Nanobody side chains at the surface of a Peptoniphilus N-acetyltransferase domain

The nanobody covers a patch of strands and loops on an N-acetyltransferase domain-containing protein from Peptoniphilus. The strands present tyrosines, acidic side chains and an arginine, and a neighbouring loop carries a lysine. All structures and outcomes here are computed, so each ranking reflects a predicted interface and not an experiment.

Target sequence: MRGFFIGYKDTKQKRKEKLMNIQNDGKQFYVGDASDPKAFLAYEYVDEHTVRAYHTVTKKEMQGQGMAWKLYAAFMDFVKKENLKVRPDCSYVKKKMEASEEDRPYLAE

Starting nanobody: QVQLQESGGGLVQAGGSLRLSCAVSGISISNYHMYWYRQAPGKQRELVAIITRGGTTIYADSAKGRFTISRDNTKNTVYLQMDNLKPEDTAVYYCNAHREIENYWGQGTQVTVSS

Here is the predicted structure of the unmutated complex.
């Protein structure tokens, strides 16, 4: 399956820089190529004020770098900036939000 | 199988308007979140607008106030009305249907806005 995701065709140096950067394409926070990310946190809008976080994956090649936490942190920064509520349909996100005094108020009812 | 076909792109003067259409076959869009993305030369593809299966619309900052996404489930078609177009809106525009692991893309339609 060929997509129109561009990042993986960059030079080797630009590819390494993209793998270190967390991006948001409106469906996921991810590193690497959007069509086949090395790690991601998937989300979707439930309504104008609420998103559900439903899946988090870190491939073995990215493990040991705190990637799940970094993706979670980027996601919560977005949630706070946009003043959203979160339905944590992913156990990782649910545990992180419930354990954080700062993040807990963003849990959706 | 599943096919998303964008149309309505073209060349337009700055300040003008275009209406993009995305005709879908092989699935019923009523069950999918529908998206418009765009990609300008040398740039990463970026989100433009979302319309959820429930009809909620979400816009990127660059599109707010100028673009309107809509859907017609009876025609299985999604639209992007683009008003007050600017040269920086020049890009290939892609339609996307998404539900869980299902992720379908169109081939894109070129929009070129001249100054």
């Amino acid at each position: 399956m060929r997509g129109f995701f561009i990042g993986y065709k960059d030079t080797k140096q630009k590819r390494k820089e993209k793998l270190m950067n967390i991006q948001n394409d409106g469906k996921q926070f991810y590193v690497g190529d959007a069509s086949d990310p090395k790690a991601f946190l998937a989300y979707e809008y439930v309504d104008e004020h609420t998103v559900r976080a439903y899946h988090t994956v870190t491939k073995k090649e990215m493990q040991g770098q705190g990637m799940a936490w970094k993706l979670y942190a980027a996601f919560m920064d977005f949630v706070k900036k946009e003043n959203l509520k979160v339905r944590p349909d992913c156990s990782y996100v649910k545990k992180k939000m419930e354990a954080s005094e700062e993040d807990r108020p963003y849990l959706a009812e | 199988q599943v096919q998303l076909q964008e149309s309505g792109g073209g060349l337009v003067q700055a300040g003008g308007s275009l209406r993009l259409s995305c005709a879908v076959s092989g699935i019923s869009i009523s069950n999918y979140h529908m998206y418009w993305y765009r990609q300008a030369p040398g740039k990463q593809r970026e989100l433009v607008a979302i319309i959820t299966r429930g009809g909620t619309t979400i816009y990127a900052d660059s599109a707010k106030g100028r673009f309107t996404i809509s859907r017609d489930n009876t025609k299985n078609t999604v639209y992007l009305q683009m008003d007050n177009l600017k040269p920086e809106d020049t890009a290939v525009y892609y339609c996307n249907a998404h539900r869980e692991i299902e992720n379908y893309w169109g081939q894109g339609t070129q929009v070129t806005v001249s100054s």

Numbering runs sequentially along each chain, not by an antibody scheme. Each round applies one or more swaps to the incumbent, the best design so far.

Round 1. What does Asn103Asp, in the binder's CDR3, do to the starting design?

Prediction: It ranks higher and becomes the incumbent. Asn103 hydrogen-bonds to target Lys27, and aspartate, nearly the same shape but negatively charged, turns that contact into a salt bridge. The added attraction probably explains the gain.

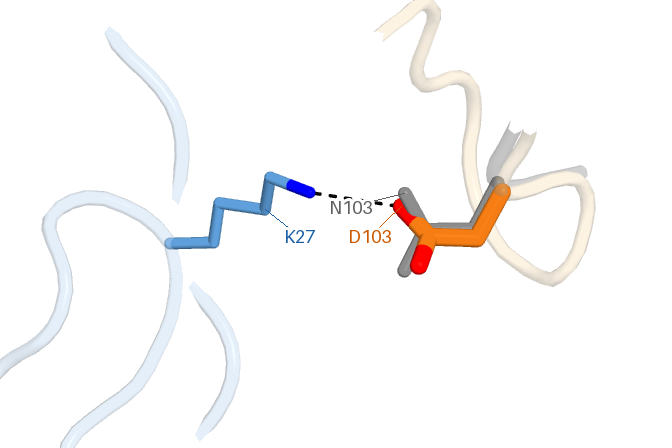
Asn103Asp beside target Lys27, with the old side chain gray, the new one orange and the target blue. These views use one predicted model apiece and draw its polar contacts as dashes; the discussion ignores those that don't recur across predictions.

Round 2. How does the binder fare with His33Asp, Thr56Ser and Ile101Gly, one swap in each CDR?

Prediction: The combination ranks higher, and all three swaps carry forward. Ser56 keeps threonine's contacts with target Asp47 and Glu48 and adds a hydrogen bond to Glu48. Asp33 gives up histidine's packing against target Glu44 and its hydrogen bond to the Tyr45 backbone, and puts a like charge near Glu44. Position 101 has no lasting contact either way. No single swap can be credited.

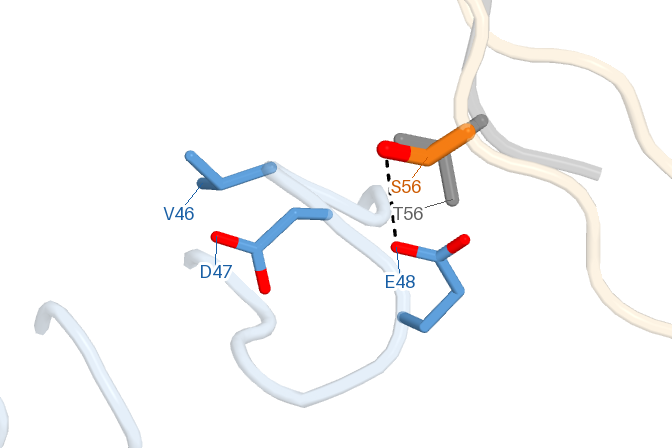
Thr56Ser with target Val46, Asp47 and Glu48.

Round 3. What follows from reversing a CDR3 charge with Glu102Arg?

Prediction: The ranking is about the same, so the incumbent stays. Neither side chain steadily engages the target, which may be why the charge matters little.

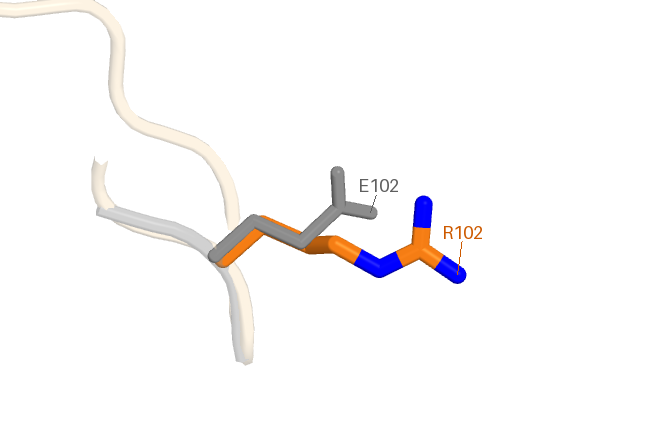
Glu102Arg, with no target residue near enough to draw.

Round 4. Where does Asp33Lys, in CDR1, place the design?

Prediction: It ranks lower. Lysine replaces the like-charge pairing with a salt bridge to target Glu44, but binder Arg53 loses its own bridge to that glutamate, and binder Thr52 loses contact with target Tyr45. The lysine seems to compete for a partner already taken.

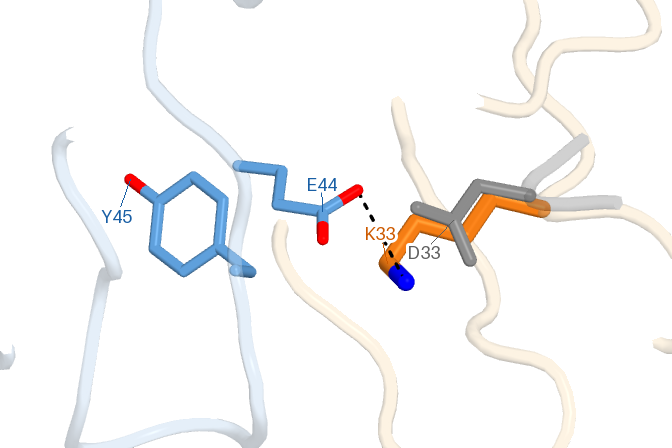
Asp33Lys with target Glu44 and Tyr45.

Round 5. What happens when CDR3 takes His98Phe, Glu100Asp and Asp103Asn together?

Prediction: This variant ranks far lower. Phe98 rests against target Lys27 as histidine does. The shorter Asp100 keeps the salt bridge to target Arg52, but loses packing on Tyr54 and sits near the like charge of Glu44. Asn103 returns the Lys27 salt bridge to a hydrogen bond. That reversal of round 1 probably contributes, though the three effects are not separated.

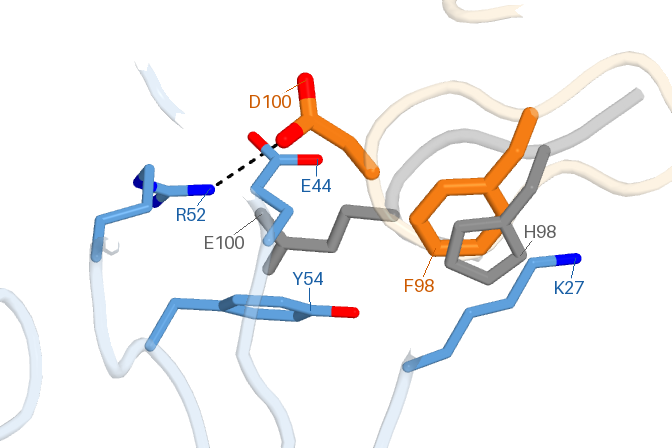
Glu100Asp and His98Phe with target Lys27, Glu44, Arg52 and Tyr54.

Round 6. How do Thr52Val, Ser56Val and Ile58Leu, all in CDR2, affect the ranking?

Prediction: Together they rank far lower. Val52 only grazes target Tyr45, where threonine packs against it. Val56 still touches target Glu48 but loses the hydrogen bond and the Asp47 contact, while Leu58 stays against Tyr45. Removing two hydroxyls beside a partly acidic surface may be costly, but the swaps cannot be judged singly.

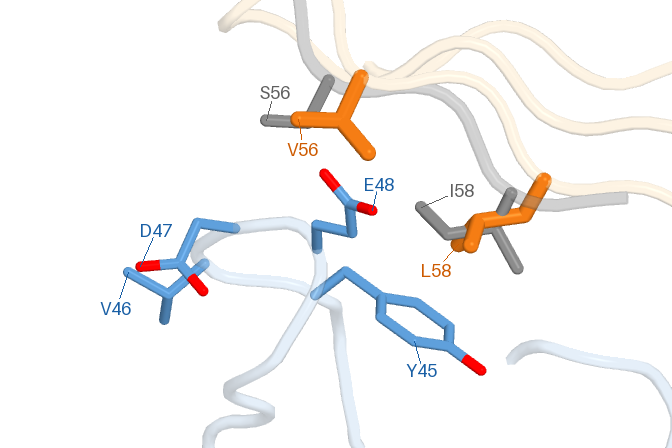
Ser56Val and Ile58Leu with target Tyr45, Val46, Asp47 and Glu48.

Round 7. What is the effect of Tyr35Leu in CDR1?

Prediction: The design ranks far lower. Tyr35 lies against target Lys27, and an aromatic face suits lysine's long chain and charged tip. The leucine variant cannot be placed reliably on the target, so its contacts are unknown.

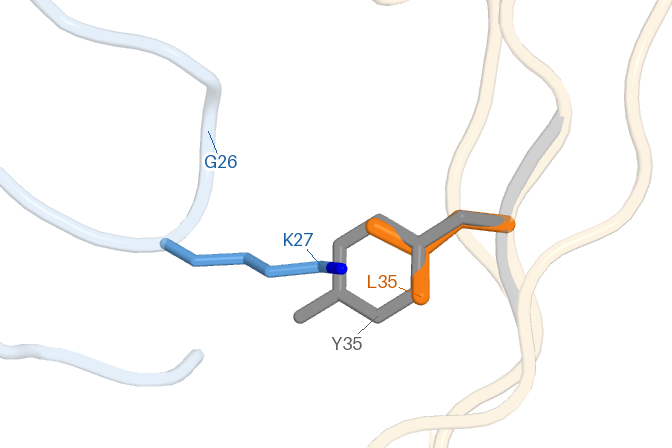
Tyr35Leu laid onto the incumbent's pose, with target Gly26 and Lys27.

Round 8. And Tyr35Thr, at the same position?

Prediction: Threonine also ranks far lower, again with no dependable placement. A hydroxyl on a short side chain apparently cannot substitute for the ring that meets target Lys27.

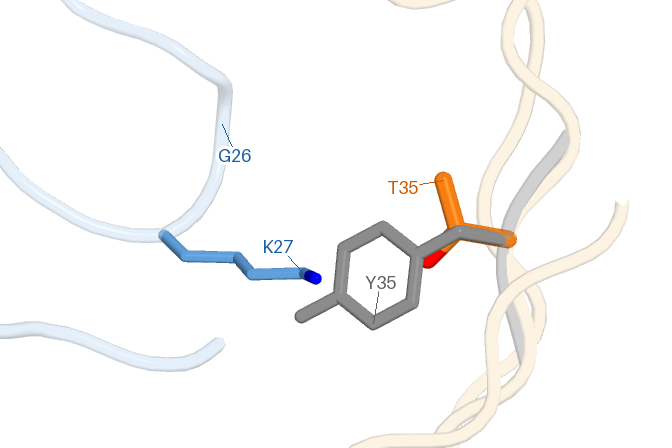
Tyr35Thr laid onto the incumbent's pose, with target Gly26 and Lys27.

Round 9. How does Arg53Asn, in CDR2, compare with the incumbent?

Prediction: It ranks far lower. Arg53 forms a salt bridge with target Glu44, whereas the shorter, neutral asparagine finds no stable partner, and the nanobody shifts on the target. The bridge plausibly helps fix the binder's orientation.

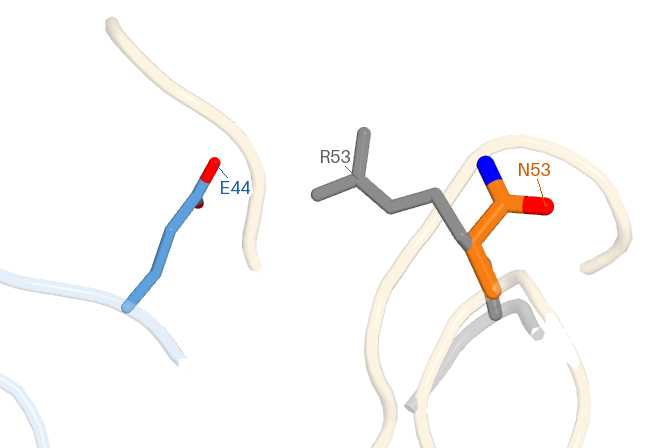
Arg53Asn with target Glu44.

Round 10. What comes of Ile58Lys in CDR2?

Prediction: Lysine ranks lower. It keeps isoleucine's contact with target Tyr45, and also lies against Glu48 and hydrogen-bonds to that residue's backbone. These contacts do not explain the drop.

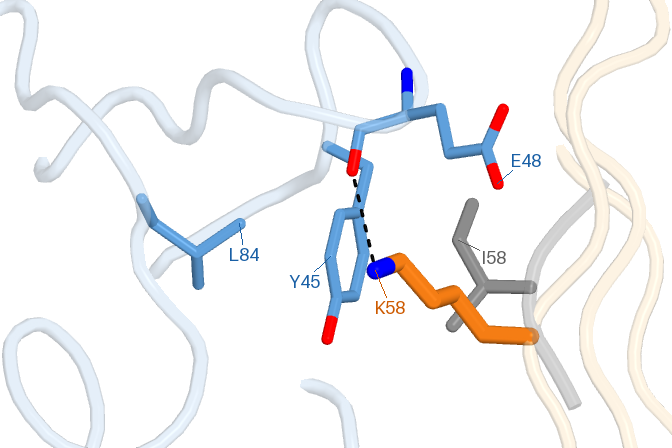
Ile58Lys with target Tyr45, Glu48 and Leu84.

Round 11. What about Ile58Phe?

Prediction: With phenylalanine the design ranks far lower. The ring still meets target Tyr45, but binder Ile50 loses its contact with Tyr45 and binder Ser56 its contact with target Asp47. The extra bulk may push these neighbours off the surface.

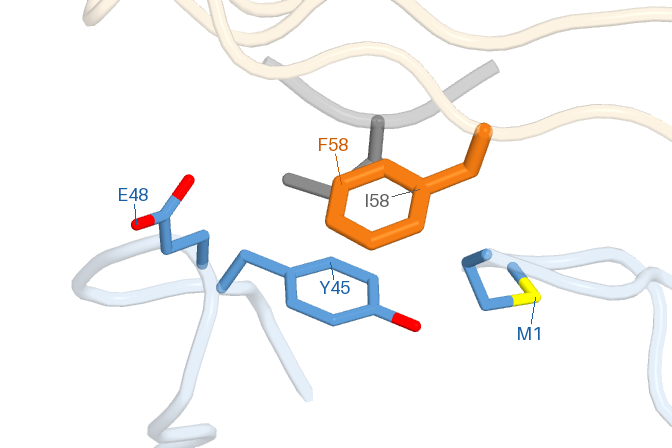
Ile58Phe with target Met1, Tyr45 and Glu48.

Round 12. Where does the CDR3 charge reversal Glu100Arg rank?

Prediction: It comes out about level, and the incumbent is kept. Glutamate's salt bridge to target Arg52 disappears, while arginine retains the packing on Tyr54 and adds target His55. The new packing may offset the lost bridge.

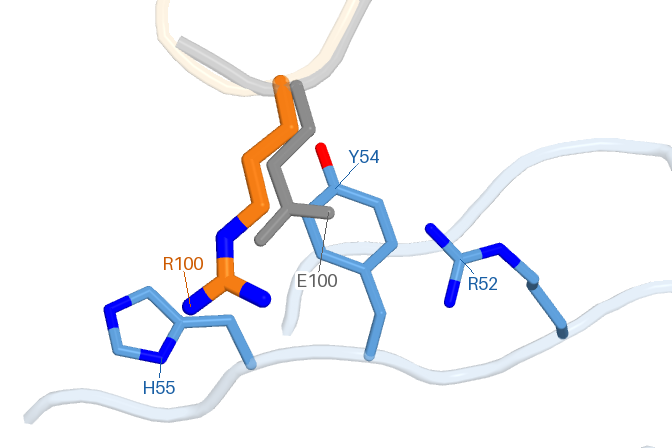
Glu100Arg with target Arg52, Tyr54 and His55.

Round 13. How does the design respond to Asn96His in CDR3?

Prediction: It ranks far lower. Asparagine's hydrogen bond to target Lys27 gives way to simple packing, and binder framework residue Tyr37 now leans on target Asp25 instead of Lys27. The larger ring appears to disturb the arrangement around the lysine.

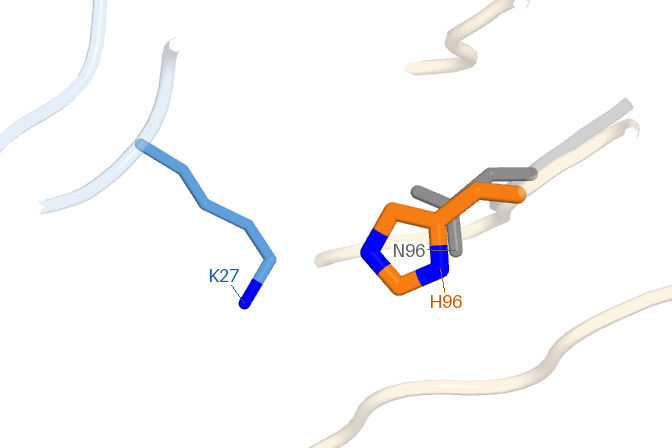
Asn96His with target Lys27.

Round 14. What does Tyr35Trp do in CDR1?

Prediction: Tryptophan ranks far lower. It touches target Gly26 as well as Lys27, but binder Gln44 loses a hydrogen bond to target Gln23, and binder Thr52 parts from target Tyr45. Taken with leucine and threonine, this suggests that the site needs a ring of about tyrosine's size.

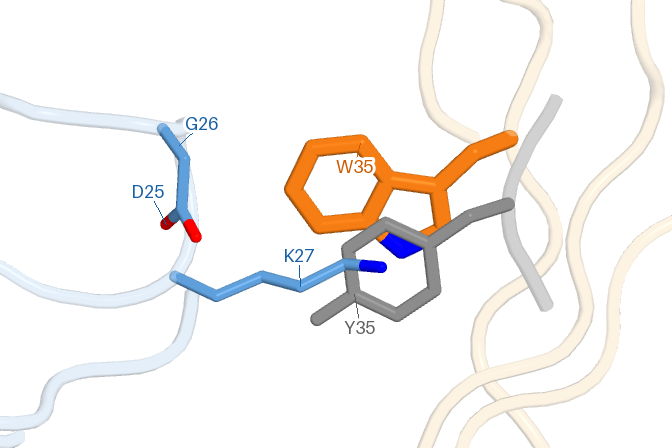
Tyr35Trp with target Asp25, Gly26 and Lys27.

Round 15. What is the outcome of His98Glu in CDR3?

Prediction: The variant ranks far lower. His98 sits against target Lys27, and although glutamate could in principle pair with a lysine, no trustworthy arrangement of the complex emerges. Losing the ring's packing is one possible cause.

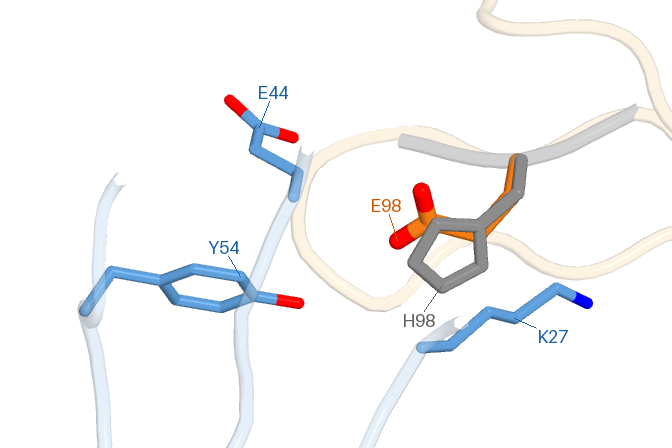
His98Glu laid onto the incumbent's pose, with target Lys27, Glu44 and Tyr54.

Round 16. How does Asp33Asn fare in CDR1?

Prediction: It ranks higher and takes over as incumbent. The neutral amide removes the like charge beside target Glu44 and hydrogen-bonds to the Tyr45 backbone, as the original histidine does. Both changes probably help, which suggests that a successful group of swaps can include a member worth revisiting.

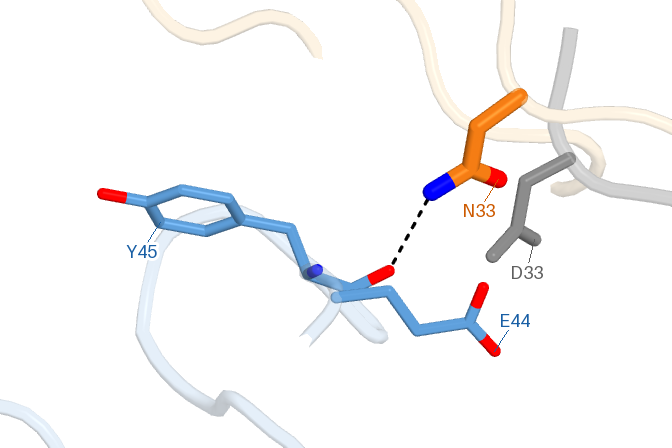
Asp33Asn with target Glu44 and Tyr45.

Round 17. What does Tyr59Phe, in CDR2, change?

Prediction: The ranking is essentially unmoved, and Tyr59 stays. Neither ring has a persistent target contact, so the hydroxyl seems to matter little to the interface.

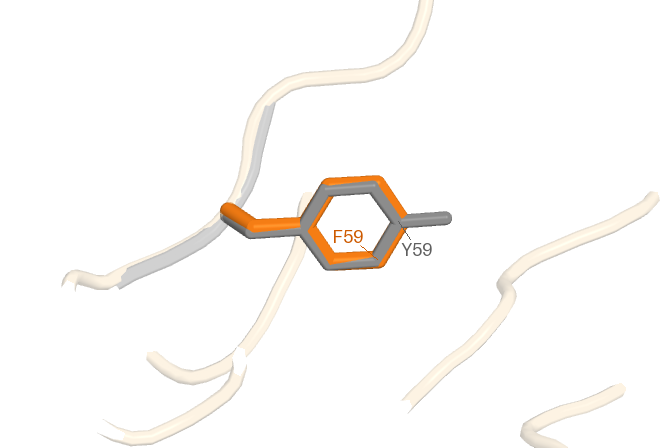
Tyr59Phe, with no target residue near enough to draw.

The best design overall is the incumbent from round 16, which carries His33Asn, Thr56Ser, Ile101Gly and Asn103Asp. It ranks far higher than the start, and its interface is predicted with confidence.

Final nanobody: QVQLQESGGGLVQAGGSLRLSCAVSGISISNYNMYWYRQAPGKQRELVAIITRGGSTIYADSAKGRFTISRDNTKNTVYLQMDNLKPEDTAVYYCNAHREGEDYWGQGTQVTVSS

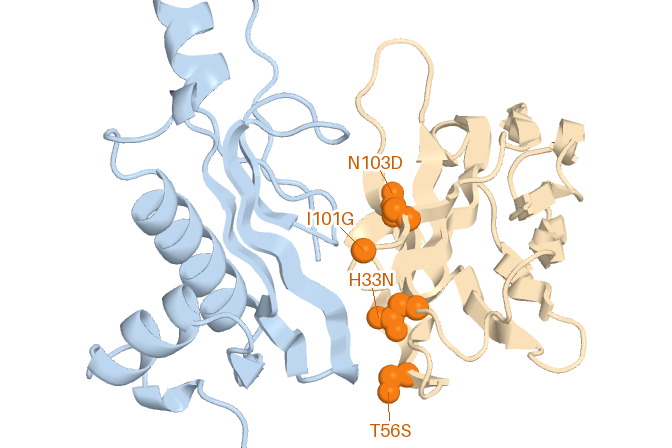
The final complex, with the target pale blue, the binder pale orange and side chains that differ from the start as orange spheres.

The predictions favor a binder that surrounds target Lys27, with Tyr35, Tyr37 and His98 packing against it, Asn96 accepting a hydrogen bond and Asp103 supplying a negative charge. Nearby, binder Tyr37 and Gln44 hydrogen-bond to the target's Asp25 backbone and Gln23, respectively.

Along the strands, they favor Arg53 as the positive partner for target Glu44, with a neutral Asn33 bonding to the target's Tyr45 backbone. Branched, modestly sized Ile50, Thr52 and Ile58 cover that tyrosine, and the small, polar Ser56 rests against target Asp47. Binder position 100, against target Tyr54, accepts glutamate or arginine, and the swaps tried at 59 and 102 make little difference.

The predictions disfavor aspartate or lysine at 33 relative to asparagine, smaller or larger replacements for Tyr35, and lysine or phenylalanine at 58. They also disfavor losing Arg53, histidine at 96 and glutamate at 98. An added contact is best judged alongside the existing contacts it displaces.